A protein surface that mixes exposed aliphatic side chains with serines and carboxylates poses a problem of matching. A partner must cover the nonpolar groups while leaving the polar ones either in water or supplied with new hydrogen bonds. Such a site, formed largely by loops, was presented by a Kunitz family trypsin and protease inhibitor protein from Pentapetalae, the target for a 69-residue minibinder. Nothing was measured at the bench: all structures and all effects on binding were computed.

Target sequence: MQFKTSTHKMKTILLLILFSTASLSLGQPSPDAVRDIDGNLVRSGTEYYILPVFRGRGGGVTLAPTRNESCPLDVVQEGFELDDGLPLTFTPVDPKKGVIRESTDLNIIFSASSICIQSNVWMLEEYEGQRIISGRGTAGNPGGETISNWFKIEKYENGYKLVYCPTVCDLCRPVCGDIGVVFAENGSRRLAISDVPFKIKFRKA

Starting binder sequence: MRLAPFPVFVFPASPELTPDEIREAIAEAARRLRAEGYPRAREDNILVRYRPLGPDRGEIEVIRARVPD

Predicted structure:
């Protein structure tokens, strides 16, 4: 009597057990911390500039009118490489977290006021066939009513990228995308959903 | 559009920044820019920030201005 089939079944079962055990043993690692250009942790409530990794192609991130109207202000890249844009803060969905981590839901808020009297919280909205970012968002209140106000930072090559893929509403089906620089008809460098991510770094203000 | 030179316009402000204080600071910054050789300076291209100086007072600082060429 030969029991070769028994040996083959044992190898298959052992592989499944080892694969399952290995998955359970590894657990769920915490996402990596986001770091600034000096290698320091990026912290909630601290002010930063969002700068391009390739500074020869425009400057930092700021607010400007882009719609042939005075208001609202939209999130744009500065046209001149020496212009760092505006300081901003990151606020995690859990307000008790002090360290900003990759793949976590964030509000992004400019530390500035304008004649438009808008919150300057980042919000994804559709305008003229583009999915652009305005300064008309609302901070906090995670869920369906704020689904457009949440962004993530992801590692991207030798820098970071911004991503719209909120996970604050289980019943929502947001259309995810990377944030890049898309030109408006008037030449403004809008931050918008794009197939070409805007590669960024952070400098403490 | 071009950034104005970094003028330091600072205006007294209450400890709690109000929309009316923001509007007045921006209007005054635009007036000063026009007087300084930027006759097409616009309020919608000026940004301000509150600077606390103590528990009972602060300042509104003009942090950005863009003007048409």
């Amino acid at each position: 009597m030969q029991f070769k089939t028994s040996t083959h079944k044992m190898k298959t079962i052992l592989l499944l057990i080892l694969f399952s055990t290995a998955s359970l043993s590894l657990g769920q690692p915490s996402p990596d911390a986001v770091r600034d250009i000096d290698g320091n942790l990026v912290r909630s409530g601290t002010e930063y500039y969002i700068l391009p990794v390739f500074r020869g192609r425009g400057g930092g991130v700021t607010l400007a009118p882009t719609r042939n109207e005075s208001c609202p202000l939209d999130v744009v890249q500065e046209g001149f490489e020496l212009d760092d844009g505006l300081p901003l803060t990151f606020t995690p969905v859990d307000p008790k977290k002090g360290v900003i981590r990759e793949s976590t839901d964030l509000n992004i808020i400019f530390s500035a006021s304008s004649i438009c009297i808008q919150s300057n919280v980042w919000m994804l909205e559709e305008y003229e066939g583009q999915r652009i970012i305005s300064g008309r968002g609302t901070a906090g209140n995670p869920g369906g009513e704020t689904i457009s106000n949440w962004f993530k930072i992801e590692k991207y090559e030798n820098g970071y990228k911004l991503v719209y893929c909120p996970t604050v509403c289980d019943l929502c089906r947001p259309v995810c995308g990377d944030i890049g620089v898309v030109f408006a008809e008037n030449g403004s460098r809008r931050l918008a959903i794009s197939d070409v991510p805007f590669k960024i770094k952070f400098r403490k203000a | 559009m071009r950034l104005a030179p970094f003028p330091v316009f600072v205006f007294p402000a209450s400890p709690e920044l109000t929309p009316d204080e923001i509007r007045e600071a921006i209007a005054e910054a635009a007036r000063r820019l026009r007087a300084e050789g930027y006759p097409r300076a616009r309020e919608d291209n000026i940004l301000v920030r509150y600077r606390p100086l103590g528990p009972d007072r602060g300042e509104i600082e003009v942090i950005r201005a863009r003007v048409p060429d």

In the starting model, the binder's first helix laid Pro19, Ile22, Arg23 and Ile26 against the target loop running from Ser113 to Ile117. On the binder's second strand, Leu47 touched target Leu86 and Ser114, Val48 shared a backbone hydrogen bond with target Ser113, and Arg49 paired with target Glu47. Binder Arg64 and Arg66 both formed salt bridges with target Glu78. Each mutant was made from the parent sequence, meaning the best design at that point, and compared with it.

The mutant p.Ile22Ser + p.Arg23Leu + p.Arg64Lys, compared with the parent sequence, was predicted to reduce affinity for the target. In the binder's helix, Leu23 kept the contacts with target Ile115 and Ile117, but the small Ser22 lost target Ile117 and only grazed Ser113. On the third strand, Lys64 bridged to target Asp83 as well as Glu78. Lost helix packing may have outweighed the added salt bridge, although the swaps were not tested separately. None was kept.

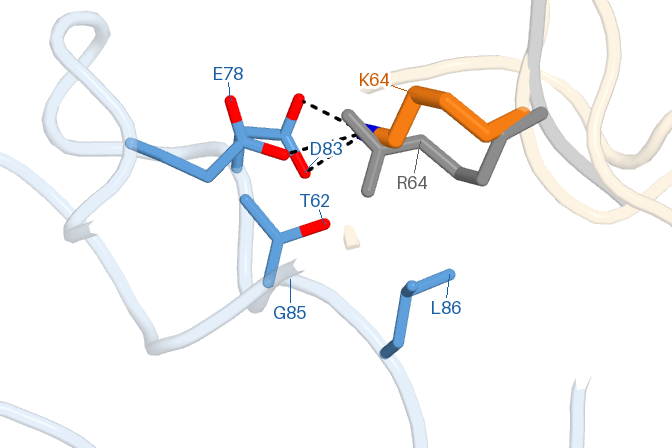
The p.Arg64Lys swap, with the old side chain gray, the new one orange, and target residues, including Glu78, Asp83 and Leu86, blue. Here and below, any dashes link polar atoms that lie close in one sampled model; the text follows the consensus of the predictions, so the two can differ.

Seemingly, the modelled affinity of p.Arg64Leu was higher than that of the parent sequence. This third-strand position gave up its salt bridge with target Glu78 and settled against target Leu86, while binder Leu47 moved from Leu86 toward target Leu63 and Ala112. An exposed ion pair often yields little because water already solvates both charges, and binder Arg66 still paired with Glu78. Covering a leucine was probably the better use of the position. The swap was carried forward.

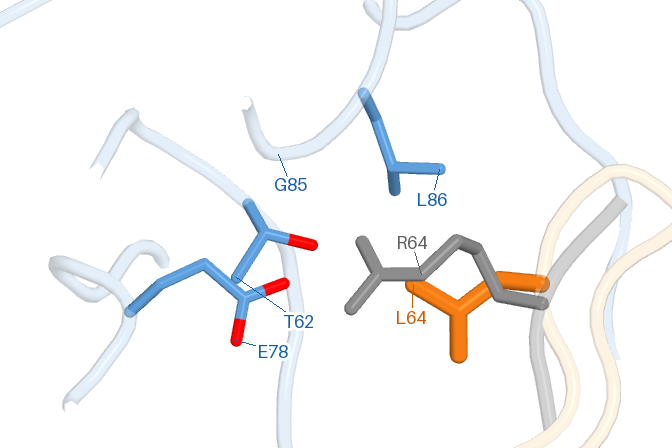
The p.Arg64Leu swap beside target Thr62, Glu78, Gly85 and Leu86.

What p.Glu43Pro + p.Arg66Met did to predicted binding, relative to the parent sequence, was reduce it sharply. Binder Glu43, in a loop, had only brushed target Ile115, whereas Arg66 had paired with target Glu78 and hydrogen-bonded to target Thr62 and the Leu63 backbone. Methionine cannot replace those bonds, and proline restricts a loop's backbone. Either could have mattered, but the mutant could not be placed reliably on the target, and it was dropped.

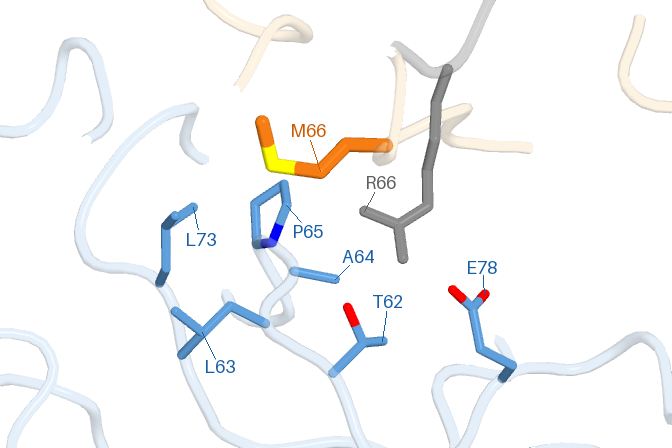
The p.Arg66Met swap, overlaid on the parent's pose, near target Thr62, Leu63 and Glu78.

With p.Glu43Leu + p.Leu47Ile + p.Ile63Asn engineered into the binder, the target was expected to find it a far looser partner. No dependable complex emerged. In the parent, binder Leu47 had rested on target Leu63, Ala112 and Ser114, and binder Ile63, on the third strand, had covered target Leu86 and Ala112. Altered branching and a polar amide may have spoiled this packing, though the loop swap could also have contributed. The parent sequence was retained.

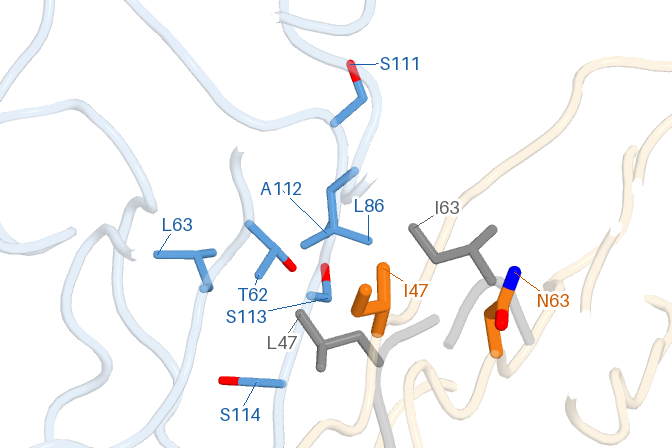
The p.Leu47Ile + p.Ile63Asn swaps, overlaid on the parent's pose, near target Leu63, Leu86, Ala112 and Ser114.

The computed verdict for p.Ile46Thr + p.Leu47His on the target was probable impairment, and a large one. Both swaps lay in the binder's second strand, where Ile46 had scarcely reached target Ser113 and Ser114 but Leu47 had been well engaged. A flat, polar imidazole was plausibly a poor substitute beside target Leu63 and Ala112, though the mutant's placement was too uncertain to show this. Both swaps were discarded.

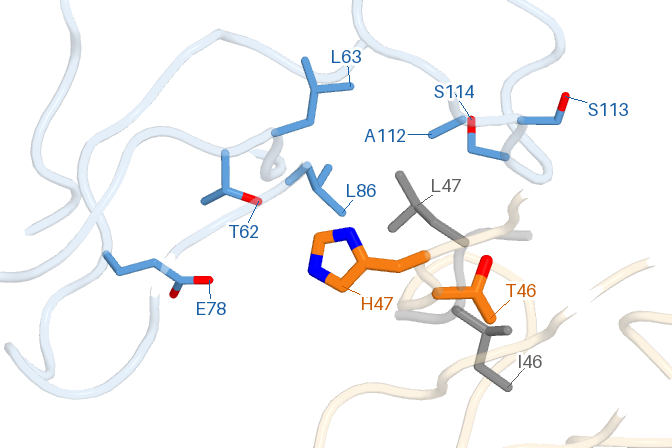
The p.Ile46Thr + p.Leu47His swaps, overlaid on the parent's pose, near target Leu63, Ala112, Ser113 and Ser114.

The affinity of p.Val8Glu + p.Asp44Glu + p.Asn45Tyr appeared, in the model, to exceed that of the parent sequence. In the loop before the binder's second strand, Glu44 kept the hydrogen bond to target Ser70 and, with its extra methylene, also reached target Pro65. Binder Tyr45 lay against the same proline, where asparagine had made no lasting contact, while position 8 stayed out of the interface. Aromatic rings pack well on proline, so covering Pro65 was a likely source of the gain, but no single swap could be credited. All three entered the parent sequence.

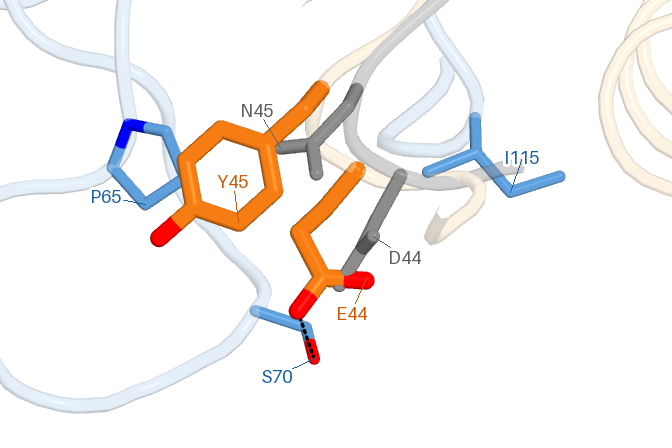
The p.Asp44Glu + p.Asn45Tyr swaps beside target Pro65, Ser70 and Ile115.

What p.Glu43Pro + p.Glu44Asp + p.Leu64Gly did to computed binding was weaken it greatly. Binder Glu43 had by now settled on target Ile115, which proline hardly reached. Binder Asp44 held target Ser70 but lost Pro65, and Gly64 had no side chain with which to cover target Leu86. Binder Arg66 also lost its hydrogen bonds to target Thr62 and Leu63. These losses probably added together, and the mutant was set aside.

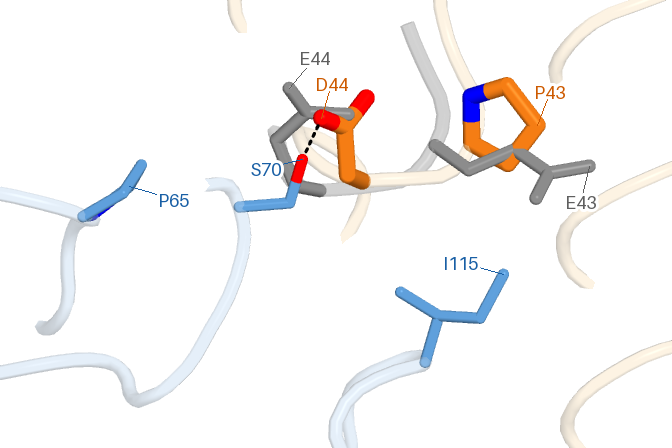
The p.Glu43Pro + p.Glu44Asp swaps beside target Pro65, Ser70 and Ile115.

Once p.Ile22Lys + p.Glu44Ser was introduced, the target was predicted to find the binder a much looser partner. Lysine put a charge where binder Ile22 had met target Ser113 and Ile117, and serine was presumably too short to span target Pro65 and Ser70 as binder Glu44 had. With no trustworthy structure for the complex, both explanations remained inferences. Neither swap was adopted.

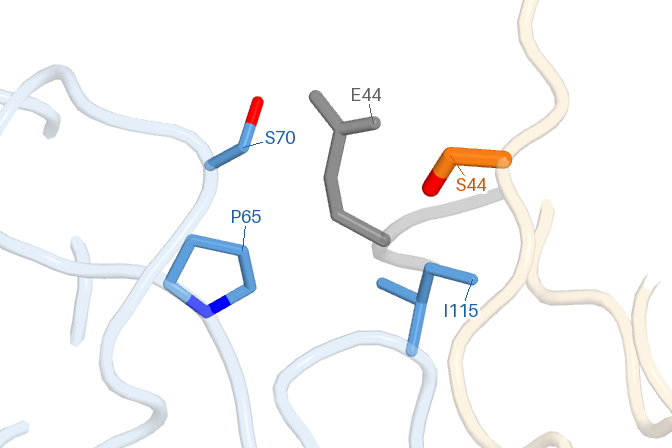
The p.Glu44Ser swap, overlaid on the parent's pose, near target Pro65, Ser70 and Ile115.

For p.Arg49His on the target, the prediction was probable impairment. Histidine, shorter than arginine and mostly neutral, leaned on target Ser111 and made no salt bridge with target Glu47. Because this second-strand swap stood alone, it suggested that the ion pair was worth keeping, unlike the one surrendered at binder position 64. No second binder arginine was paired with this carboxylate. Arg49 stayed in the parent sequence.

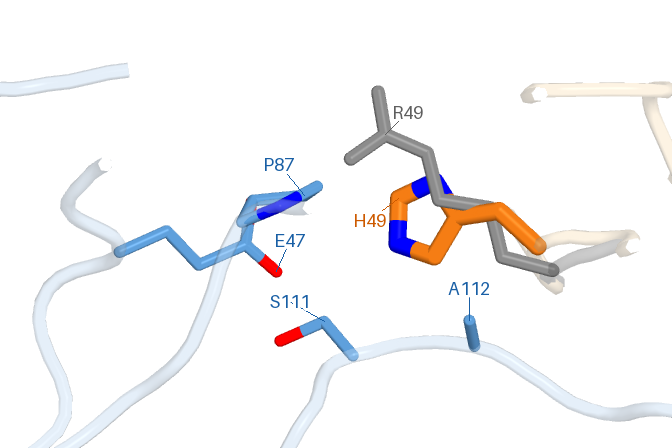
The p.Arg49His swap beside target Glu47, Pro87, Ser111 and Ala112.

Seemingly, p.Ile22Arg + p.Glu44His + p.Leu47Phe had a far lower computed affinity than the parent sequence. It put a charge in the helix facing target Ile117, replaced the glutamate bonded to target Ser70, and added bulk where binder Leu47 had fitted against target Leu86, Ala112 and Ser114. No clear binding arrangement was found, so the damage could not be apportioned. The mutant was rejected.

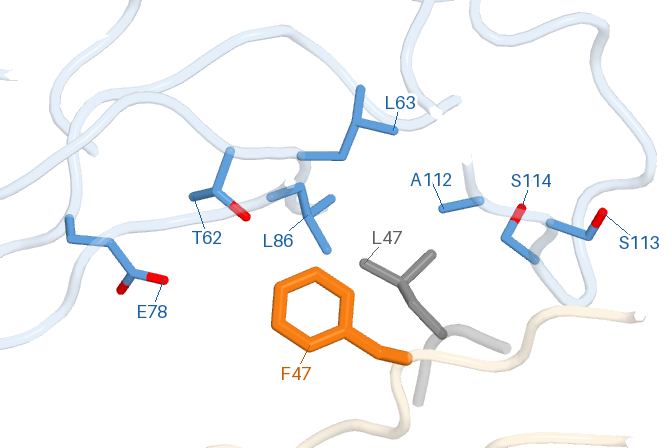
The p.Leu47Phe swap, overlaid on the parent's pose, near target Leu63, Leu86, Ala112 and Ser114.

The effect of p.Leu3His + p.Arg23Val + p.Arg66Trp on modelled binding, relative to the parent sequence, was to reduce it. Binder His3 stayed against target Asp83 and added a hydrogen bond to target Glu78, and Val23 still touched target Ile115. Binder Trp66, however, merely rested on Glu78, without arginine's salt bridge or its hydrogen bonds to target Thr62 and Leu63. The loss of that polar network seemed the likeliest cause, and the parent sequence stood.

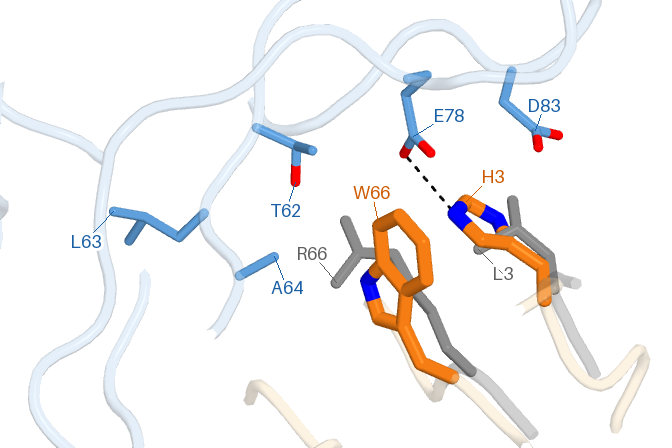
The p.Leu3His + p.Arg66Trp swaps beside target Thr62, Leu63, Glu78 and Asp83.

With p.Ala41Ile + p.Tyr50His engineered into the binder, the target was expected to find it a tighter partner. Neither the loop position 41 nor the second-strand position 50 made a persistent target contact before or after, so the contacts did not explain the gain. An effect on the binder's own conformation was possible. Both swaps were carried forward.

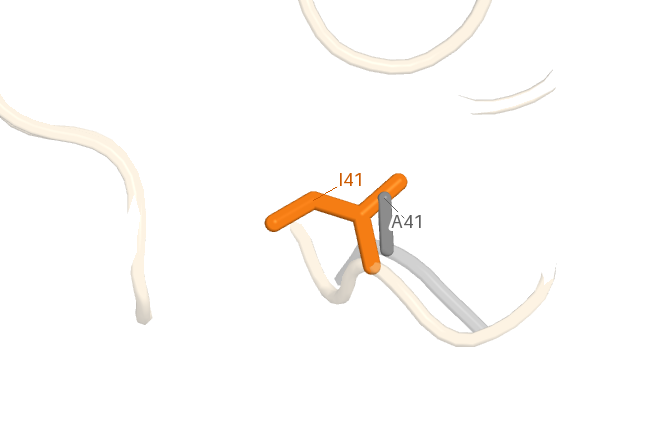
The p.Ala41Ile swap, with no target residue near enough to draw.

The forecast for p.Phe6Arg on the target was probable impairment, by a wide margin. Neither residue at this loop position held a contact with the target, yet the binder shifted. Its Arg49 gained contacts with target Pro87, Ser111 and Ala112, while its Pro19 and Ile22 left target Ile117 and its Leu3 left target Asp83. The phenylalanine may have supported the fold that presented these residues, and it was retained.

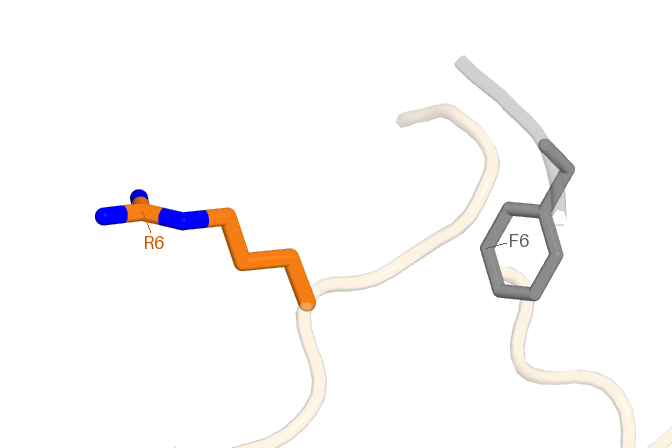
The p.Phe6Arg swap, with the parent overlaid on the mutant's pose and no target residue near enough to draw.

The predicted affinity of p.Ile22Gln + p.Arg23Trp appeared much lower than that of the parent sequence. Binder Gln22 exchanged packing on target Ser113 and Ile117 for hydrogen bonds to Ser113 and the Ser114 backbone, while Trp23 remained on target Ile115. Binder Pro19 also lost Ile117, and Glu44 gave up target Pro65 and its bond to Ser70 for contacts with target Cys71, Ile115 and Cys116. New hydrogen bonds, which must displace bonds to water, apparently did not repay these losses. The mutant was dropped.

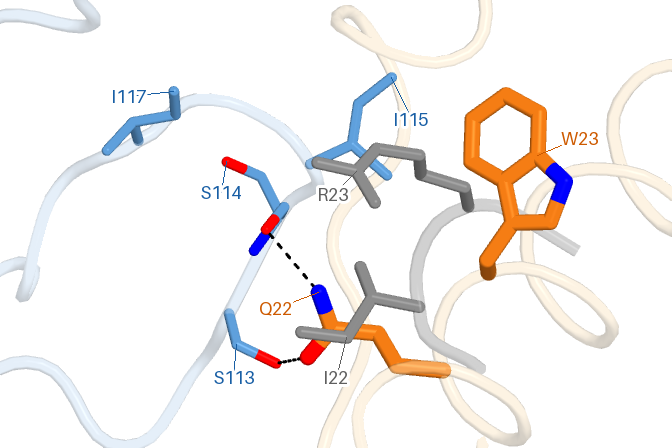
The p.Ile22Gln + p.Arg23Trp swaps beside target Ser113, Ser114, Ile115 and Ile117.

What p.Glu43Ala + p.Arg49His + p.Asp69Ala did to expected binding was cut it severely. The complex could not be modelled with confidence. Histidine at binder position 49 had earlier cost the salt bridge to target Glu47, and trimming binder Glu43 may also have uncovered target Ile115. The binder's terminal Asp69 had held no stable contact, leaving its role unclear. The parent sequence was unchanged.

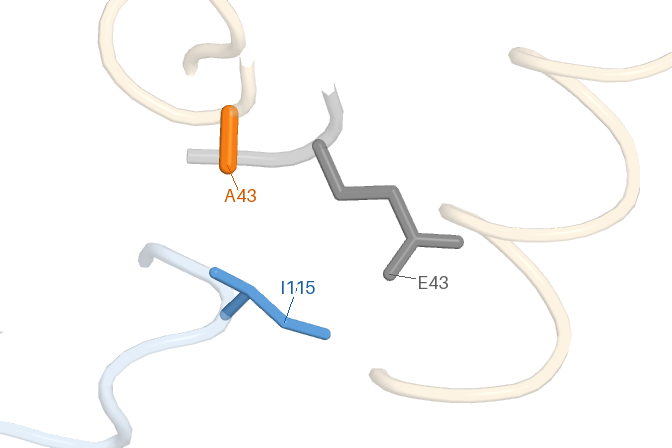
The p.Glu43Ala swap, overlaid on the parent's pose, near target Ile115.

When p.Glu43Tyr + p.Ile63Lys was built in, the target was predicted to find the binder a far looser partner. Lysine brought a charge to where binder Ile63 had covered target Leu86, and tyrosine put a large ring in the loop beside target Ile115. Burying an unpaired charge is costly, but without a settled structure neither swap could be singled out. Both were discarded.

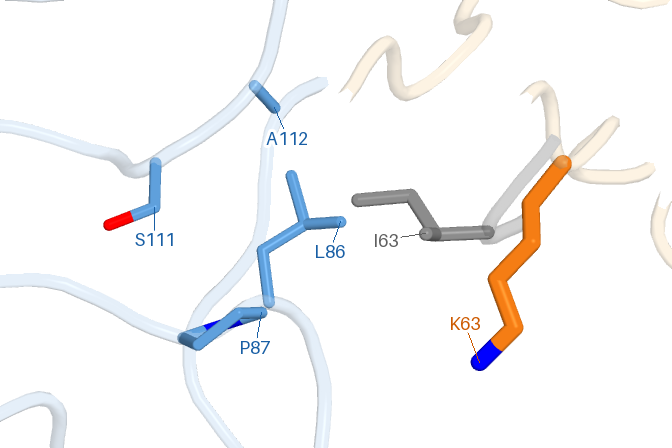
The p.Ile63Lys swap, overlaid on the parent's pose, near target Leu86, Pro87, Ser111 and Ala112.

The best design overall therefore carried p.Val8Glu + p.Ala41Ile + p.Asp44Glu + p.Asn45Tyr + p.Tyr50His + p.Arg64Leu. It was predicted to be a far better binder than the starting design, and its interface was modelled with confidence.

Final binder sequence: MRLAPFPEFVFPASPELTPDEIREAIAEAARRLRAEGYPRIREEYILVRHRPLGPDRGEIEVILARVPD

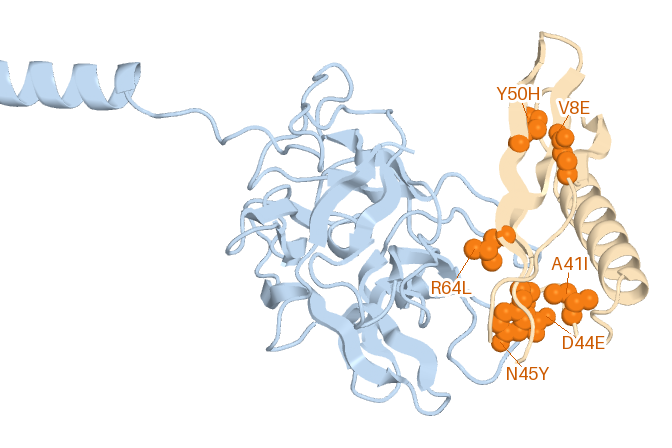
The whole final complex, with the target pale blue, the binder pale orange, and side chains that differ from the start as orange spheres.

Taken together, the predictions favored aliphatic side chains over the target's nonpolar patches: binder Leu47, Ile63 and Leu64 around target Leu86, and binder Pro19, Ile22 and Ile26 along target Ile115 and Ile117. Binder Arg23 and Glu43 added cover for Ile115. Target Pro65 was best served by binder Tyr45 together with Glu44, which also bonded to target Ser70. The favored design kept the backbone bond from binder Val48 to target Ser113, and gave each of two carboxylates a long cationic partner, binder Arg49 for target Glu47 and binder Arg66 for target Glu78.

The predictions disfavored polar or charged residues at binder positions 22 and 63, reshaping Leu47, and replacing Glu43 or Arg66, although all of this evidence came from combined swaps. Single swaps argued more directly for leucine over arginine at position 64, arginine over histidine at 49, and phenylalanine over arginine at 6, a position that mattered in the model even without a lasting contact with the target.